The target is hemerythrin from Gammaproteobacteria: MSEDFLELPVAFMNADHAEFVQALAELEQLLESGDTAAVGPAFERLLEHTREHFGREEAAMEQIQFPPYRAHKGEHERVLGVMEQILAQWQAAPDSERMQGYIEDMRGWFHQHLDTMDRVTSVWLARNGIE

The starting binder is an antibody Fv: VH: QVQLKESGPGLVAPSQSLSITCTVSGFPQNIYRMSWIRQPPGKGLEWLGVIRVEFDPYYNSAFLSRLSISKDNSKSQVFLKMNSLQTDDTAIYYCVRIHKGRLDVWGAGTTVTVSS VL: DVLMTQTPLSLPVSLGDQASISCRSSQSVLSLDGNNYLEWYLQKPGQSPQLLIYKASNRFSGVPDRFSGSGSGTDFTLKINRVEAEDLGLYYCFQSLQLPWTFGGGTKLEIK

The site is mostly helical, with hydrophobic patches around Val21 and Trp109 and a charged stretch from Asp95 to Arg107. Binder residues carry H: or L: for the heavy or light chain, target residues have no prefix, and numbering is sequential along each chain. All structures and binding outcomes here are computed, not measured. Each round is compared with the incumbent, the best design so far.

## Round 1

Is isoleucine in place of H:Lys100, with tyrosine in place of H:Gly101, harmful or helpful?

Result: Very harmful, by prediction. In the incumbent, H:Lys100 forms a salt bridge with Glu32, and both positions make backbone hydrogen bonds to Glu104. The variant cannot be placed reliably, so lost charge and crowding are only possible explanations.

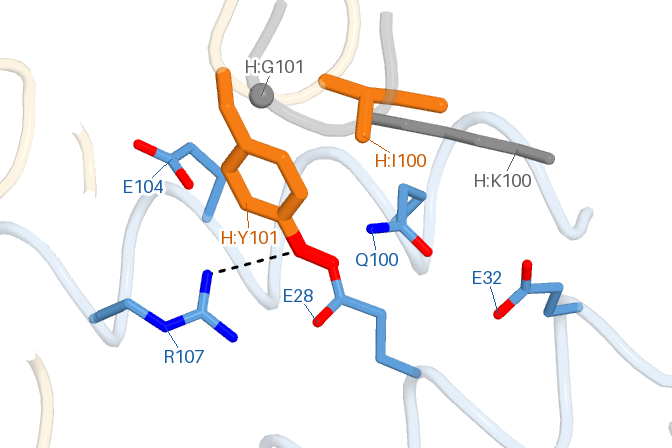
Isoleucine in place of H:Lys100 and tyrosine in place of H:Gly101 near Glu32 and Glu104, with old side chains gray, new ones orange and target residues blue. These views use one predicted model apiece and draw its polar contacts as dashes; a bond that most other predictions lack is treated as absent in the text.

## Round 2

With serine in place of L:Leu32, is predicted binding better, worse or the same?

Result: Far worse. The leucine rests against Phe5, Ala18 and Val21, a hydrophobic patch that a small polar serine probably covers poorly. No dependable structure emerges to confirm this.

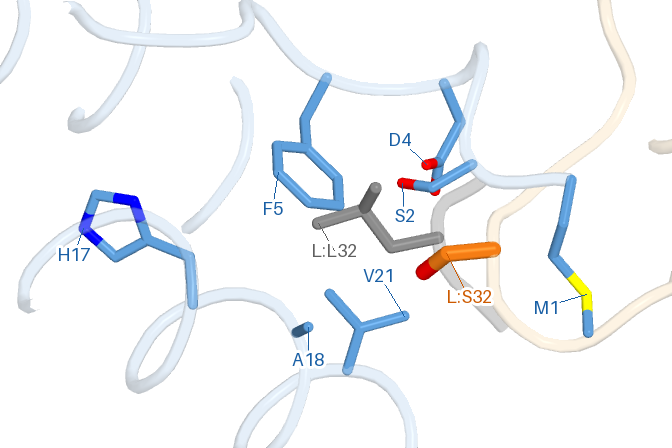
Serine in place of L:Leu32, near Phe5, Ala18 and Val21.

## Round 3

Do serine in place of H:Phe55 and glycine in place of L:Ser31 make a weaker binder?

Result: Yes, it is predicted to be much weaker. H:Phe55 contacts Val82, Asp105, Met106 and Trp109, whereas L:Ser31 only grazes the target. Losing the ring is the likelier cause, but the changes come together and the variant's placement is uncertain.

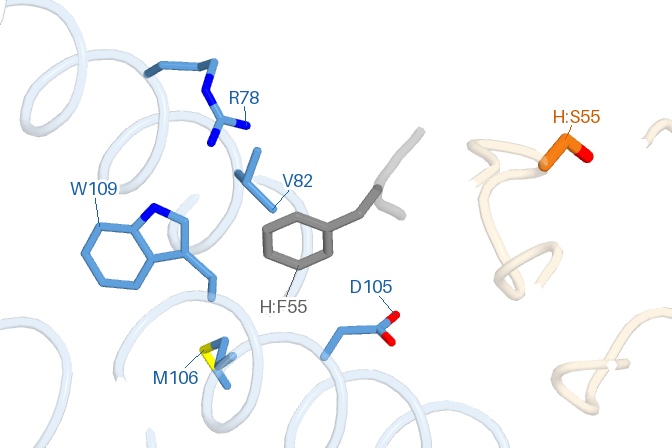
Serine in place of H:Phe55, overlaid on the earlier design's pose near Val82, Met106 and Trp109.

## Round 4

Is tyrosine in place of H:Arg52 expected to enhance or reduce affinity?

Result: Expected to reduce it. Tyrosine keeps arginine's contact with Asp105 and adds Gly108. H:Val53 gains packing and H:Glu54 trades its hydrogen bond to Tyr102 for a backbone one to Asp105, while H:Arg33 loses its salt bridge to Asp105 and H:Tyr32 leaves Glu97. These mixed shifts do not clearly explain the decline.

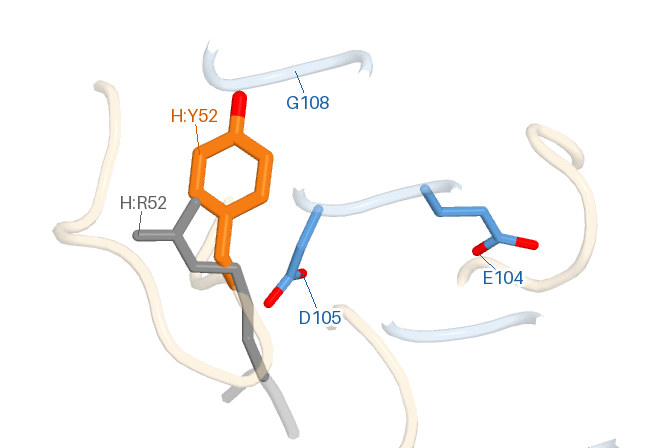
Tyrosine in place of H:Arg52, near Asp105 and Gly108.

## Round 5

Do phenylalanine in place of L:Ser31 and serine in place of L:Leu32 leave binding unchanged?

Result: No, predicted binding goes down. The new ring reaches Arg107, Phe110 and His111, but serine retains only Val21 from leucine's patch, and H:Phe55 loses Met106 and Trp109. The drop is smaller than in round 2, suggesting that the ring partly compensates.

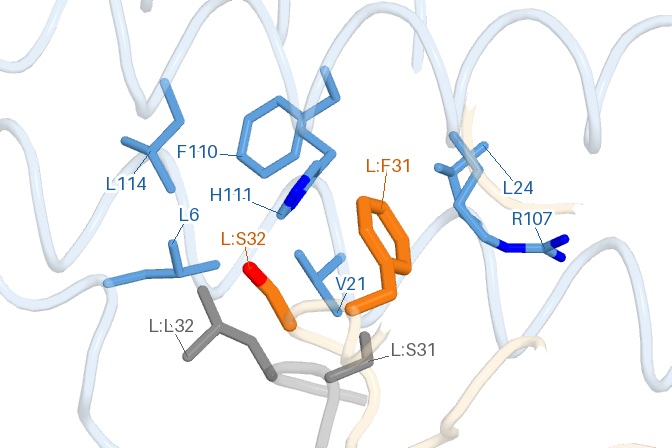
Phenylalanine in place of L:Ser31 and serine in place of L:Leu32, near Val21, Phe110 and His111.

## Round 6

Is glutamine in place of H:Arg52, with serine in place of H:Gly101, an upgrade or a downgrade?

Result: A large predicted upgrade, and both changes enter the incumbent. Arginine's packing against Asp105 and glycine's backbone bond to Glu104 give way to light contacts, glutamine with Asp105 and serine with Glu104 and Arg107. H:Glu54 and H:Phe55 gain backbone hydrogen bonds to Asp105, so their loop may sit better. However, most surrounding shifts also occur in round 4, leaving the cause unclear, and neither change can be credited alone.

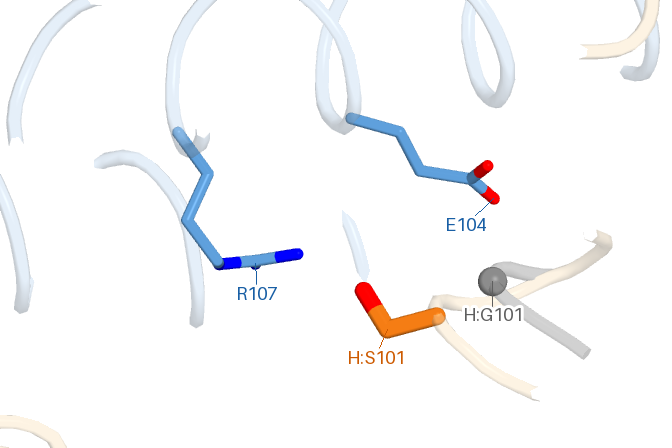
Serine in place of H:Gly101, near Glu104 and Arg107.

## Round 7

Is leucine in place of H:Phe55, with valine in place of H:Ile98, harmful or helpful?

Result: Harmful, as modelled. Leucine keeps Val82, Asp105 and Trp109 but misses Met106, while either residue at H:98 only brushes Glu104. Elsewhere, L:Gln98 loses Phe5. Leucine may fill the patch less well than a ring, though its effect is not isolated.

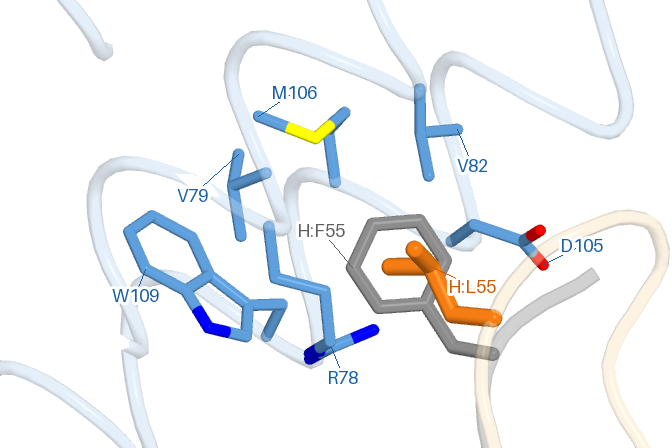
Leucine in place of H:Phe55, near Val82, Met106 and Trp109.

## Round 8

With methionine in place of H:Arg33 and glutamate in place of L:Gln98, is predicted binding better, worse or the same?

Result: Far worse. Methionine cannot keep arginine's salt bridge to Glu104, and glutamate puts a charge where glutamine lies against Phe5. Either could hurt, and the modelled complex is too uncertain to tell them apart.

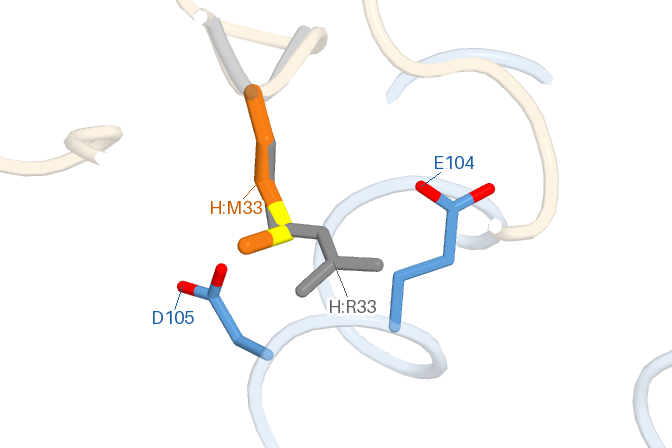
Methionine in place of H:Arg33, overlaid on the earlier design's pose near Glu104 and Asp105.

## Round 9

Does tyrosine in place of H:Ile31 make a weaker binder?

Result: No, a stronger one is predicted, and it becomes the incumbent. Tyrosine keeps isoleucine's contacts with Glu97 and Arg98 and adds a hydrogen bond to Asp95. Its length and hydroxyl plausibly suit this polar surface. H:Tyr32 also regains Glu97, while H:Arg33 exchanges its Glu104 salt bridge for a hydrogen bond to that residue's backbone.

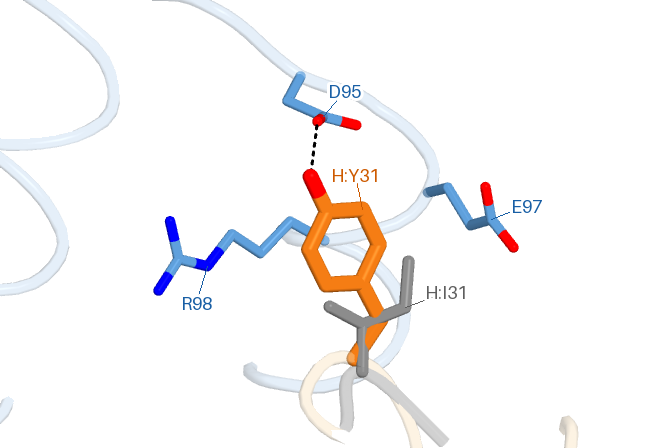
Tyrosine in place of H:Ile31, near Asp95, Glu97 and Arg98.

## Round 10

Is leucine in place of H:Tyr31 expected to enhance or reduce affinity?

Result: Expected to reduce it, so tyrosine stays. Leucine holds only Arg98, giving up Asp95 and Glu97, and H:Tyr32 loses its packing against Glu97 too. Hydrophobic bulk alone seems a poor substitute here.

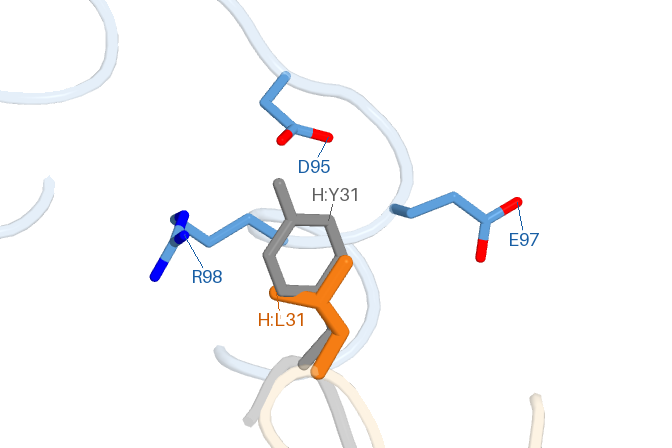
Leucine in place of H:Tyr31, near Asp95, Glu97 and Arg98.

## Round 11

Does threonine in place of H:Tyr32 leave binding unchanged?

Result: No, computed binding goes down. Tyrosine lies against Glu97 and hydrogen-bonds to it, whereas threonine, probably too short, makes no lasting target contact. H:Val53 also loses packing, and the design slips even though H:Arg33 recovers salt bridges to Glu104 and Asp105.

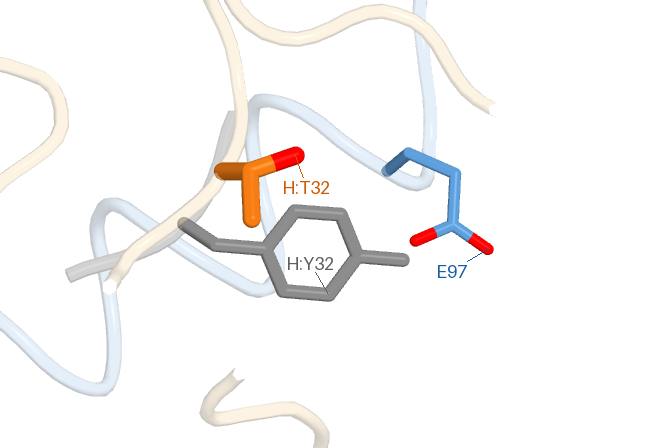
Threonine in place of H:Tyr32, near Glu97.

## Round 12

Is glutamate in place of H:Tyr58, with aspartate in place of L:Ser31, an upgrade or a downgrade?

Result: A predicted upgrade, and both changes are carried forward. Aspartate keeps the hydrogen bond that serine now makes to His111 and adds packing against it, while glutamate touches Gln112 more lightly than tyrosine does. A carboxylate may partner the histidine better, but either change could be responsible.

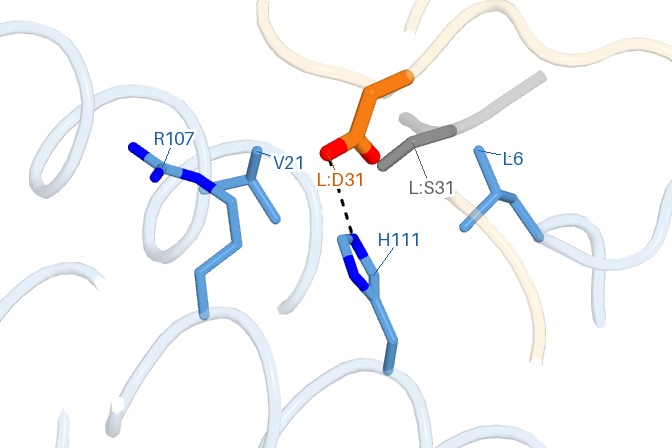
Aspartate in place of L:Ser31, near Arg107 and His111.

## Round 13

Is aspartate in place of H:Glu58, with isoleucine in place of L:Leu30, harmful or helpful?

Result: Neither, by prediction, so the incumbent stands. Before and after, H:58 only skims Gln112 and L:30 only skims Leu6, which may be why these conservative changes are tolerated. L:Leu32 gains contact with Phe110 without evident benefit.

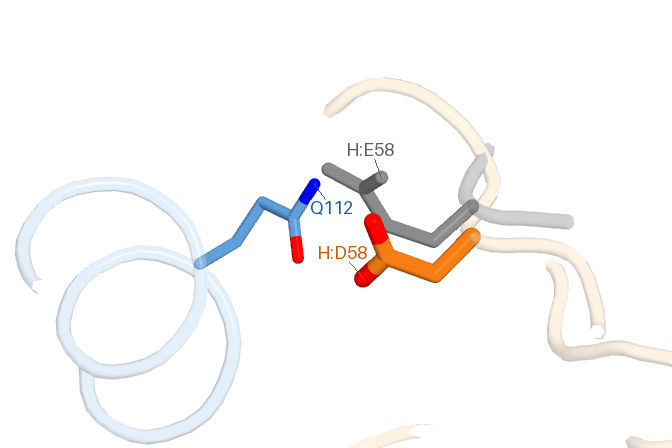
Aspartate in place of H:Glu58, near Gln112.

## Round 14

With serine in place of L:Gln27, is predicted binding better, worse or the same?

Result: About the same, and the change is not kept. A glancing contact with Phe5 becomes an equally faint one with Glu3, suggesting a peripheral position.

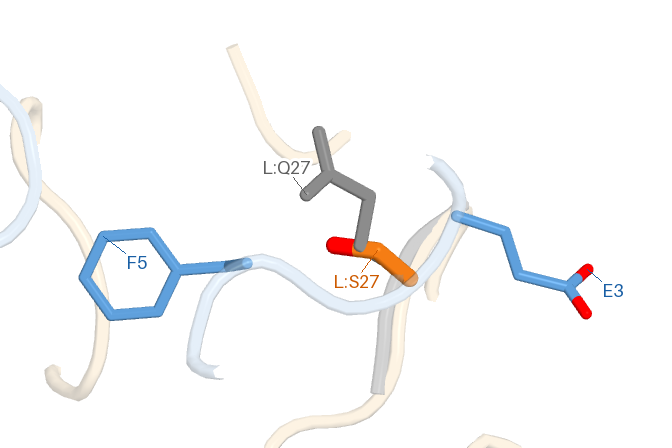
Serine in place of L:Gln27, near Glu3 and Phe5.

## What the target favors

The best design combines H:Tyr31, H:Gln52, H:Glu58, H:Ser101 and L:Asp31. Its interface is confidently modelled, and it is predicted to bind far better than the start: VH: QVQLKESGPGLVAPSQSLSITCTVSGFPQNYYRMSWIRQPPGKGLEWLGVIQVEFDPEYNSAFLSRLSISKDNSKSQVFLKMNSLQTDDTAIYYCVRIHKSRLDVWGAGTTVTVSS VL: DVLMTQTPLSLPVSLGDQASISCRSSQSVLDLDGNNYLEWYLQKPGQSPQLLIYKASNRFSGVPDRFSGSGSGTDFTLKINRVEAEDLGLYYCFQSLQLPWTFGGGTKLEIK

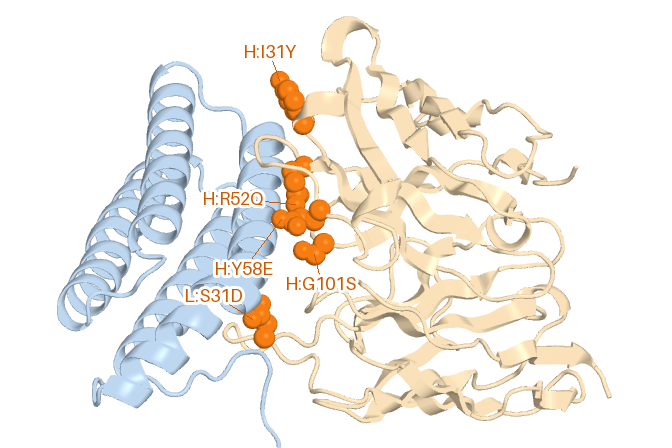
The final complex, with the target pale blue, the binder pale orange and side chains that differ from the start as orange spheres.

The predictions favor tyrosines at H:31 and H:32, long enough to hydrogen-bond to Asp95 and Glu97. They also favor hydrophobic cover, from L:Leu32 over Ala18 and Val21 and probably from H:Phe55 against Val82 and Trp109. Polar contacts complete the modelled interface: H:Lys100 pairs with Glu32, H:53 to H:55 make backbone hydrogen bonds to Asp105, H:Ser101 and L:Tyr37 bond to Arg107, and L:Asp31 bonds to His111. The gains from H:Gln52 with H:Ser101, and from H:Glu58 with L:Asp31, are supported only as pairs.

The predictions argue against serine at L:32, threonine at H:32, aliphatic residues at H:31 and tyrosine at H:52. Paired changes also suggest caution about shrinking H:Phe55 or removing the positive charges of H:Arg33 and H:Lys100. Modest changes at the rim, at L:27, L:30 or between the acids at H:58, appear to matter little.